User: The target is a metal-binding protein from Pseudomonadota. The two sequences are below.
Target: MQCTCNAKGDLVEIGQSYTAFVAGMRCLATADWVKLLQCPGCGQLWRTDEWDKYQALYARKLDSPEGWESADMESMIKLRIVENHGGLDTSACLAKDCKQLVLKGRAYCVDHFYETGARG
Starting binder: QHHKNRSPEYIIKAIIKDLKTIKVIIELIIDLLEHIKKKIGKASKAVIATLINDFEKLKITIQKILDL

This is the structural model for those sequences.
Amino acid sequence: MQCTCNAKGDLVEIGQSYTAFVAGMRCLATADWVKLLQCPGCGQLWRTDEWDKYQALYARKLDSPEGWESADMESMIKLRIVENHGGLDTSACLAKDCKQLVLKGRAYCVDHFYETGARG
Amino acid sequence: QHHKNRSPEYIIKAIIKDLKTIKVIIELIIDLLEHIKKKIGKASKAVIATLINDFEKLKITIQKILDL
């Protein structure tokens, strides 16, 4: 059995491929809007967003199942969002009382962008 | 789709989470409209103020649903 887990980074955007990604895995646990998965081929653990909740979905590699439910994905996803936009602009976020710089080409910072459910 | 196995509790949690997200989006739209209102001429301010009022009403309705 061949798997591609070693070829993937620690955070993978799985969007429209969610069904195929999850179908290839053993589901070890489910919590509110997150799943703990394991590749049957190599044993790699993944933490993924539940299908159909966000504009884009991510899976994160885990080294152990301990603390999986609370494992950080938000910080990793926000870094990817900044990278996908090519960085930040010099304007302040338009959200009330926010002083963070906006995502390049956007009116809002990465935190407010993320809070709307946007992930791309 | 994959919704056949979902419990009523799961569906309710999903709706609550979506309403919270919609509220944030509305708050950001209001902030943008306030910004635009500061930048445009007198004749157009009334239209923007009406839009702000409509979005404020929607935000309040969503918050009342969330408070149940």
């Amino acid at each position: 059995m061949q798997c591609t887990c070693n070829a993937k980074g620690d955070l993978v955007e799985i969007g429209q491929s969610y069904t195929a990604f999850v179908a290839g895995m053993r589901c070890l646990a489910t919590a509110d809007w997150v799943k703990l998965l394991q590749c049957p081929g190599c044993g790699q653990l993944w933490r993924t967003d539940e299908w159909d909740k966000y504009q884009a979905l991510y899976a994160r590699k885990l080294d152990s199942p301990e603390g999986w439910e609370s494992a950080d994905m938000e910080s990793m996803i926000k870094l990817r969002i900044v990278e996908n936009h090519g960085g930040l602009d010099t304007s302040a976020c338009l959200a009330k009382d926010c002083k963070q710089l906006v995502l390049k080409g956007r009116a809002y910072c990465v935190d407010h962008f993320y809070e709307t459910g946007a992930r791309g | 789709q994959h919704h056949k196995n979902r419990s009523p509790e799961y569906i309710i949690k999903a709706i609550i989470k979506d309403l919270k997200t919609i509220k944030v989006i509305i708050e950001l739209i209001i902030d943008l409209l306030e910004h635009i209102k500061k930048k445009i001429g007198k004749a157009s301010k009334a239209v923007i103020a009406t839009l702000i009022n409509d979005f404020e009403k929607l935000k309040i309705t969503i918050q009342k649903i969330l408070d149940l």
Everything here, structures and outcomes alike, is computed rather than measured: the verdicts are predictions of binding taken from how a model rates each interface. The first round is T21V + L28V + L32N. What happens?

Advisor: All three residues sit on the binder's first helix. Thr21 packs against the target's Thr116. Leu28 lies against Ala95, Tyr108 and His112, and its backbone hydrogen-bonds to Tyr108. Leu32 only grazes Leu94 and Tyr108. The triple edit is predicted to bind much more weakly, and the model can't settle on a placement for it, so there are no new contacts to read. One inference is that shortening Leu28 and putting a polar Asn at 32 strips greasy surface from the contact with Tyr108, but the edits can't be separated.

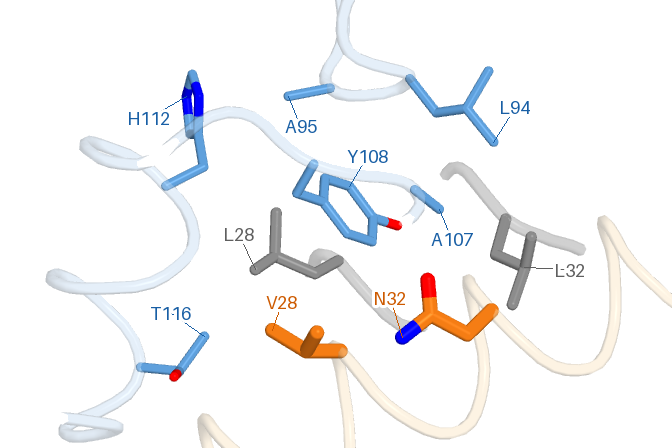
L28V and L32N near target residues Leu94, Ala95, Ala107, Tyr108, His112 and Thr116, with old side chains gray, new ones orange and the target blue. Throughout, dashed lines are the polar contacts of just the one model drawn; the text counts only contacts that most of the models share.

User: So the start remains the current lead. Next is A14S + N53H.

Advisor: Ala14, on helix 1, packs on the target's Trp33. Asn53, on helix 2, has no lasting contact. The pair is predicted to bind more tightly and becomes the current lead. Ser14 stays against Trp33 and adds a hydrogen bond to the target's Lys53, while His53 still touches nothing. The serine's new polar contact is the likelier source of the gain, though the two edits were not tried apart.

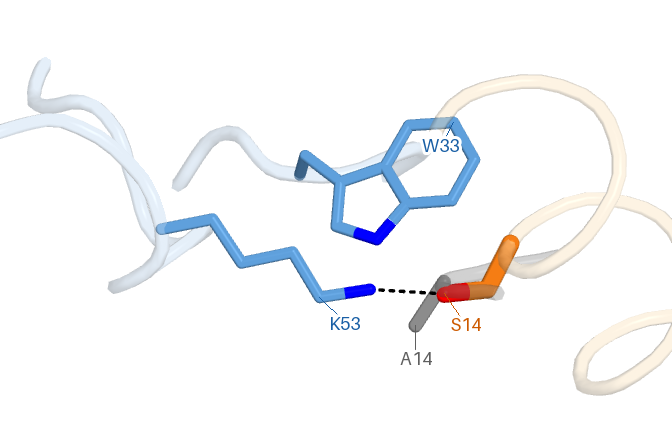
A14S beside target residues Trp33 and Lys53.

User: With Ser14 and His53 kept, what does K57R do?

Advisor: Lys57 is on helix 2 and makes no steady contact with the target. Predicted affinity holds level, and the edit isn't carried forward. Arg57 doesn't reach the target either. Both side chains are positively charged, so a swap out of contact would be expected to change little.

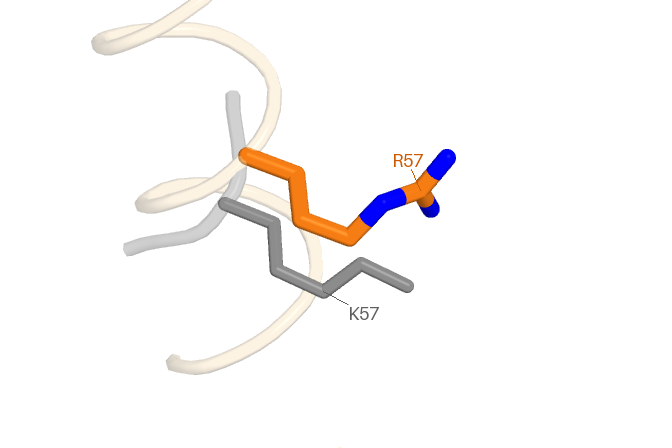
K57R on helix 2, with no target residue close enough to be drawn.

User: Then Y10S + K13S + D18N + L28M, all on helix 1?

Advisor: Tyr10 packs on Trp33 and hydrogen-bonds to it. Lys13 also packs there and forms a salt bridge with the target's Asp32. Asp18 pairs with the target's Lys53, and Leu28 fills its place by Ala95, Tyr108 and His112. The modelled interface deteriorates badly, with no dependable placement, and the current lead stands. The edits remove an aromatic ring and two charges that had opposite partners, which probably hurts, but no single edit can be blamed.

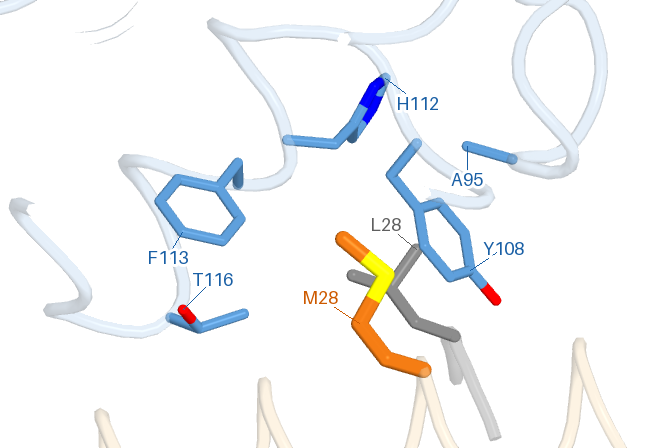
L28M near target residues Ala95, Tyr108, His112, Phe113 and Thr116.

User: What about D31H alone?

Advisor: Asp31, further along helix 1, packs on the target's Ala95 and Lys96, and its side chain hydrogen-bonds to the backbone of Lys96. The edit is computed to be unfavorable, and the model no longer places the binder with confidence. Asp31 stays. A likely reason is charge: histidine lacks the negative charge that suits a spot beside a lysine.

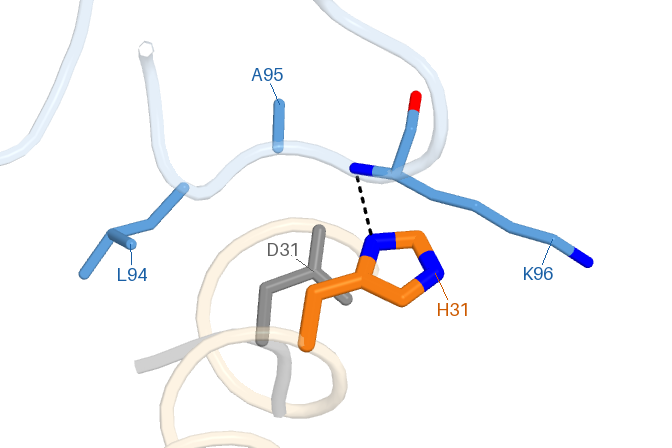
D31H near target residues Leu94, Ala95 and Lys96.

User: And L32I, a swap between two greasy residues?

Advisor: In the current lead, Leu32 makes only marginal contact with Leu94 and Tyr108. Even so, there is a large predicted loss, again without a trustworthy pose, and Leu32 is kept. Leucine and isoleucine match in size and greasiness, so only their shape differs. The contacts don't explain why so small a change costs so much.

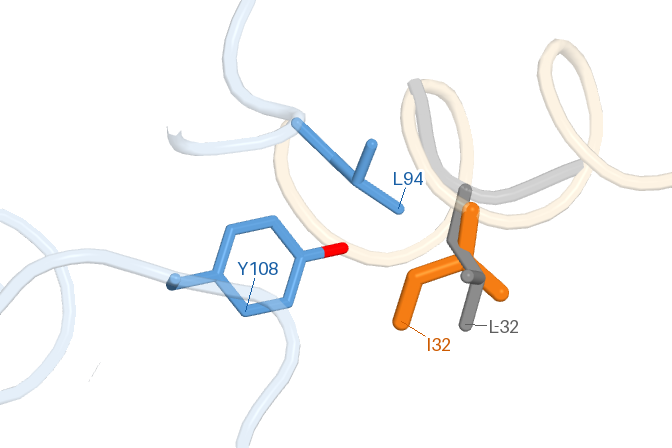
L32I, laid onto the earlier design's pose, near target residues Leu94 and Tyr108.

User: Y10F takes just the hydroxyl off Tyr10. Does that matter?

Advisor: Tyr10 both packs on Trp33 and hydrogen-bonds to it. The modelled interface neither improves nor deteriorates to any real degree, so the current lead keeps its tyrosine. Phe10 still packs on Trp33 but loses the hydrogen bond. This suggests that the aromatic ring matters more here than the hydroxyl.

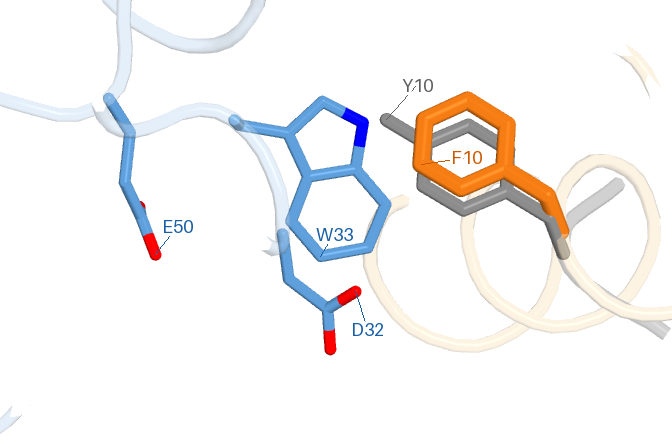
Y10F near target residues Asp32, Trp33 and Glu50.

User: Now K39N + A46S + T50S + K57R, which brings back an edit from an earlier round.

Advisor: Lys39 is on helix 1 and the others are on helix 2. None of the four has a steady contact beforehand. Together they are predicted to bind far more tightly, and all four join the current lead. The binder settles differently, bringing helix 2 onto the target. Ser46 packs on Arg106. Ser50 packs on Tyr108, and its side chain hydrogen-bonds to the backbone of Ala107. Arg57 reaches Thr116, Gly117 and Ala118, with a hydrogen bond to the backbone of Thr116. His53 now meets Phe113, and Leu32 sits more firmly on Leu94 and Tyr108. Asn39 touches nothing. K57R alone changed little, so the gain probably depends on the new placement, not on arginine by itself.

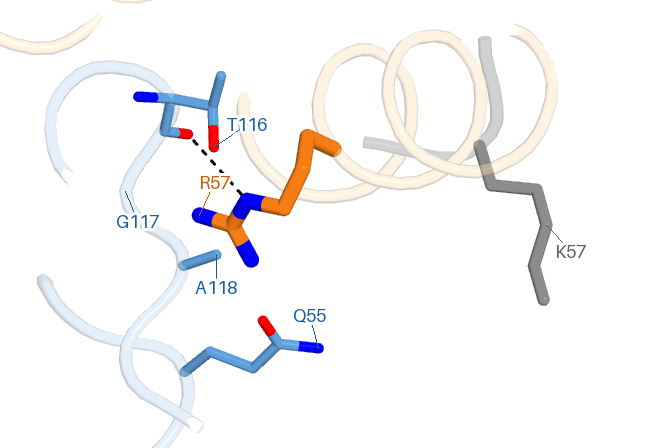
K57R, with the old binder laid onto the new pose, near target residues Gln55, Thr116, Gly117 and Ala118.

User: From that lead, D18T + V24I + D31S?

Advisor: All three are on helix 1. Asp18 has its salt bridge with Lys53, Val24 packs on the target's Glu115, and Asp31 holds its contacts with Ala95 and Lys96. Predicted affinity falls steeply, the pose becomes unreliable, and none of the edits is kept. Two negative charges near target lysines disappear, a plausible cause. Asp31 also did poorly when changed alone, but this round doesn't show how the loss divides.

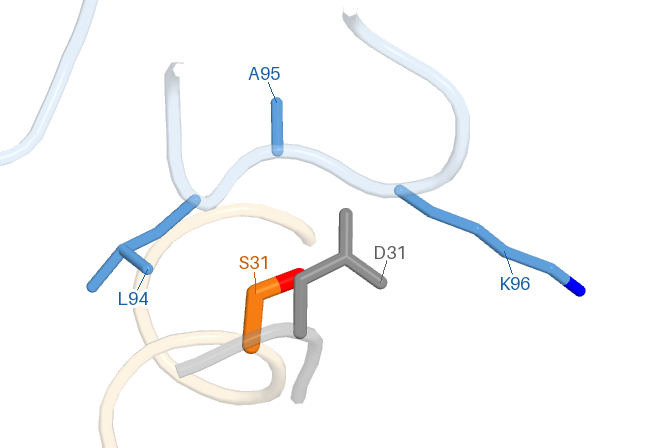
D31S near target residues Leu94, Ala95 and Lys96.

User: Next, S14A + S50I + H53N + R57K. What were those residues doing?

Advisor: Ser14 packs on Trp33 and hydrogen-bonds to Lys53. Ser50 is at Ala107 and Tyr108, His53 at Phe113, and Arg57 along Thr116 to Ala118. The combination is computed to be strongly unfavorable, and the current lead is unchanged. The binder shifts again. Ala14 moves to Trp51, while positions 50, 53 and 57 all lose the target, as do Leu32 and Ser46. Lys17 gains a hydrogen bond to Tyr54. Losing the polar contacts of helix 2 is the probable cost, shared among edits that can't be separated.

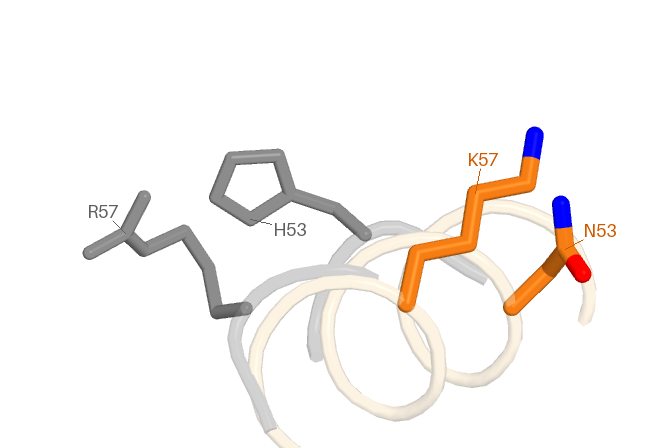
R57K and H53N, with the old binder laid onto the new pose and no target residue close enough to be drawn.

User: Try I60K by itself.

Advisor: Ile60 lies on helix 2 without a steady target contact. The single edit is predicted to bind more weakly, so isoleucine stays for now. Lys60 finds no partner either, and the one new contact is Lys17 packing on Tyr54. The contacts don't account for the loss.

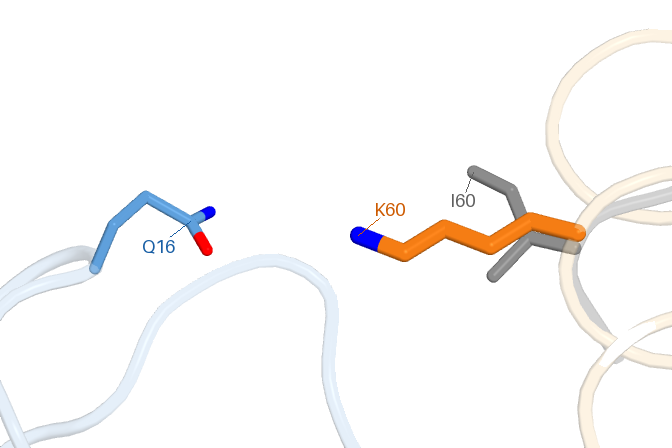
I60K, with target residue Gln16 drawn.

User: D31Q + V47A returns to Asp31. Does glutamine fare differently?

Advisor: Asp31 has the same contacts as before, and Val47, on helix 2, lightly touches Leu94 and Ala107. The outcome is a large predicted loss, and neither edit is kept. Gln31 retains every listed contact of Asp31, including the hydrogen bond to the backbone of Lys96. Ala47 keeps only the light touch on Ala107. Glutamine has no negative charge, which may matter beside Lys96, but the smaller residue at 47 could contribute too.

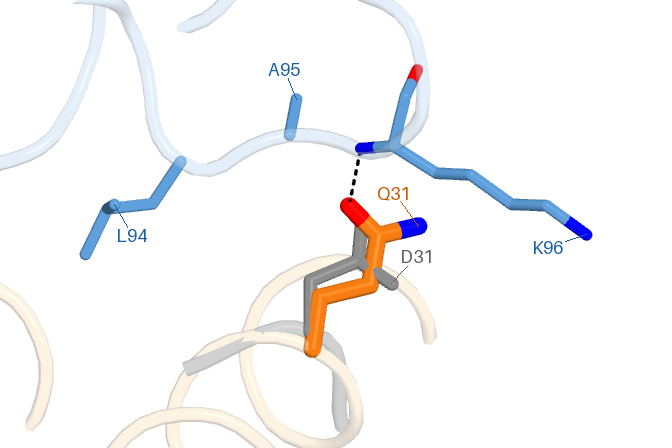
D31Q near target residues Leu94, Ala95 and Lys96.

User: R6Q + I25E + S46T?

Advisor: Arg6, in the loop before helix 1, comes just within reach of the target's Glu50. Ile25 packs on Thr116 from helix 1, and Ser46 on Arg106 from helix 2. The modelled interface deteriorates sharply, leaving the current lead in place. Gln6 loses its contact, Glu25 still packs on Thr116, and Thr46 touches Gly105 as well as Arg106. Replacing greasy Ile25 with a charged residue is one likely problem, and losing Arg6's positive charge near Glu50 is another.

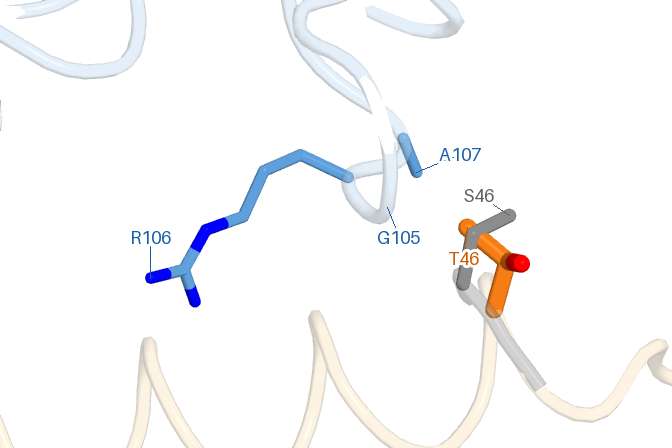
S46T near target residues Gly105, Arg106 and Ala107.

User: What about H2F + K13H + H35V + D54I?

Advisor: His2, in the opening loop, packs on the target's Tyr18. Lys13 pairs with Asp32, and His35 packs on Leu94. On helix 2, Asp54 packs on Tyr108 and hydrogen-bonds to it. The set is predicted to bind much more weakly, with no pose to trust, and it is dropped. Isoleucine can't replace Asp54's hydrogen bond, which may be part of the trouble, but four changes at once leave the cause open.

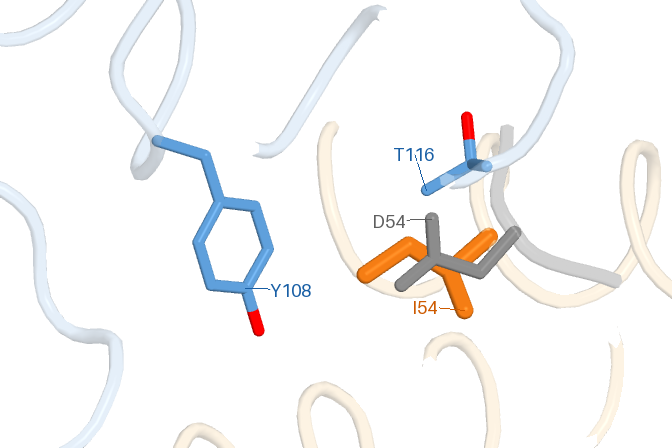
D54I near target residues Tyr108 and Thr116.

User: I40G + I60K + I62T includes the lysine that was tried alone.

Advisor: Ile40 is in the loop between the helices, and Ile60 and Ile62 are on helix 2. None has a steady target contact. This time there is a large predicted gain, and all three edits enter the current lead. Lys60 now packs on Tyr54, as do Gln63 and Lys64, and Arg57's side chain adds a hydrogen bond to Tyr54's backbone. Asp18 loses its salt bridge with Lys53. Gly40 and Thr62 touch nothing. Since I60K alone was unfavorable, its benefit here seems to depend on its companions.

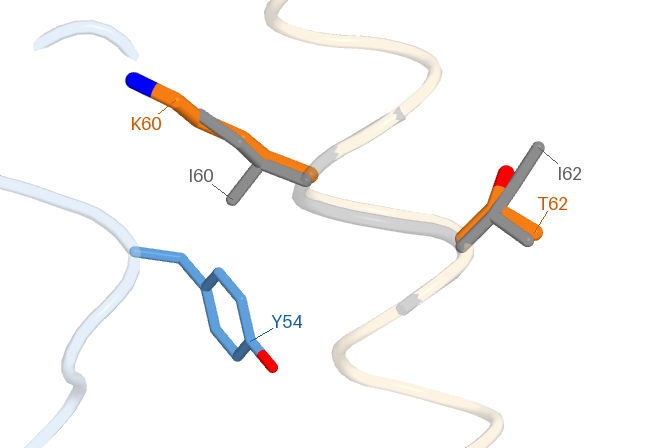
I60K and I62T near target residue Tyr54.

User: Does K59E add anything?

Advisor: Lys59, on helix 2, has no steady contact with the target. The edit is computed to be favorable, and Glu59 joins the current lead. It makes no contact itself, and Arg57 even stops packing on Gly117. The contacts offer no explanation for the gain.

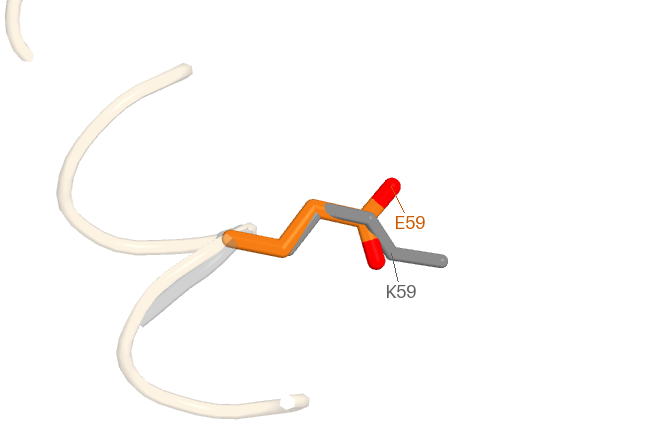
K59E on helix 2, with no target residue close enough to be drawn.

User: L28F + K60R + K64Y puts two larger aromatics in. What then?

Advisor: Leu28 has its usual place by Ala95, Tyr108 and His112. Lys60 packs on Tyr54, and Lys64 packs on Asp52 and Tyr54 while forming a salt bridge with Asp52. Predicted affinity falls, and the edits are set aside. Phe28 keeps the old contacts and adds Glu115 and Thr116. Tyr64 hydrogen-bonds to the backbone of residues 52 to 54, but Arg60 barely meets Tyr54, and Arg57 loses some of its contacts. Giving up Lys64's charge opposite Asp52 may outweigh the added contacts.

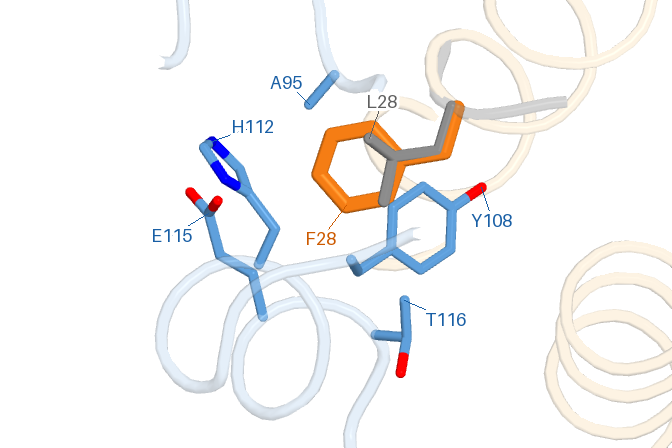
L28F near target residues Ala95, Tyr108, His112, Glu115 and Thr116.

User: And R57L + K60A?

Advisor: Arg57 packs on Thr116, and its side chain hydrogen-bonds to the backbone of Tyr54 and Thr116. Lys60 packs on Tyr54. The pair is predicted to bind more weakly, so the current lead survives. Leu57 packs on Gln55 and Ala118 instead, and Ala60 scarcely touches Gln55. Tyr10 also loses its contacts with Trp33 and Glu50. Leucine can't make arginine's side-chain hydrogen bonds, a likely part of the loss.

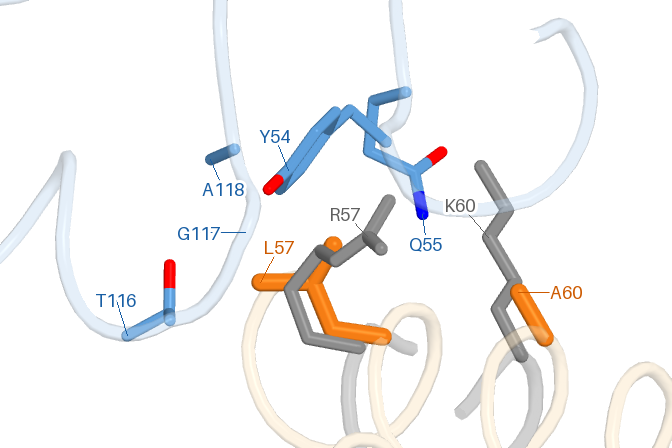
R57L and K60A near target residues Tyr54, Gln55, Thr116, Gly117 and Ala118.

User: Which design is best overall?

Advisor: It is the lead that came out of K59E. It carries A14S, K39N, I40G, A46S, T50S, N53H, K57R, K59E, I60K and I62T, and it is predicted to bind far more tightly than the start.
Best design: QHHKNRSPEYIIKSIIKDLKTIKVIIELIIDLLEHIKKNGGKASKSVIASLIHDFERLEKTTQKILDL

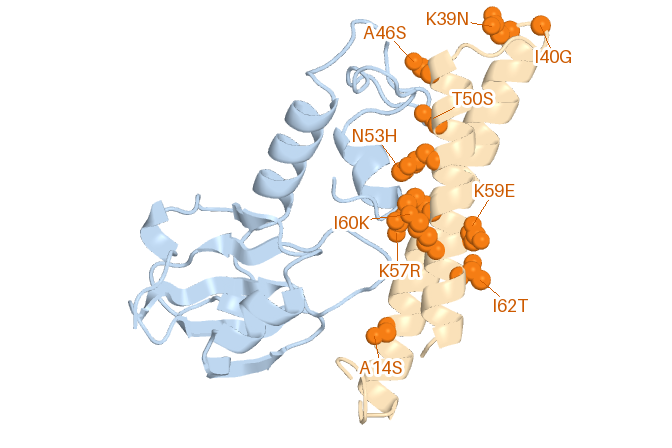
The whole final complex, with the target pale blue, the binder pale orange and the side chains that differ from the start shown as orange spheres.

User: What does this target want from a binder?

Advisor: The predictions favor two helices that both engage it. On helix 1, position 10 wants an aromatic ring against Trp33, since Phe does about as well as Tyr. Position 13 suits a positive charge facing Asp32, and position 14 a small serine, though both were tested only in combinations. Keep leucine at 28 and 32, by Tyr108: Ile32 failed alone, while Val, Met and Phe at 28 failed only in company. Keep Asp31 beside Lys96, because His, Ser and Gln all did worse, His on its own.

On helix 2, the predictions favor small serines at 46 and 50, His53 near Phe113 and Thr116, Asp54 at Tyr108, and Arg57 reaching the backbone of Tyr54 and Thr116. Lysines at 60 and 64 suit Tyr54 and Asp52. These preferences come mostly from grouped edits, and both Arg57 and Lys60 helped only in the right company.

What to avoid is trimming or reshaping the greasy contacts at Tyr108, removing charges that face an opposite charge, and judging an edit by contact count alone. Gln31 kept its contacts and Phe28 gained some, yet both of their rounds lost. Asp18's salt bridge seems less essential, as the best design does without it.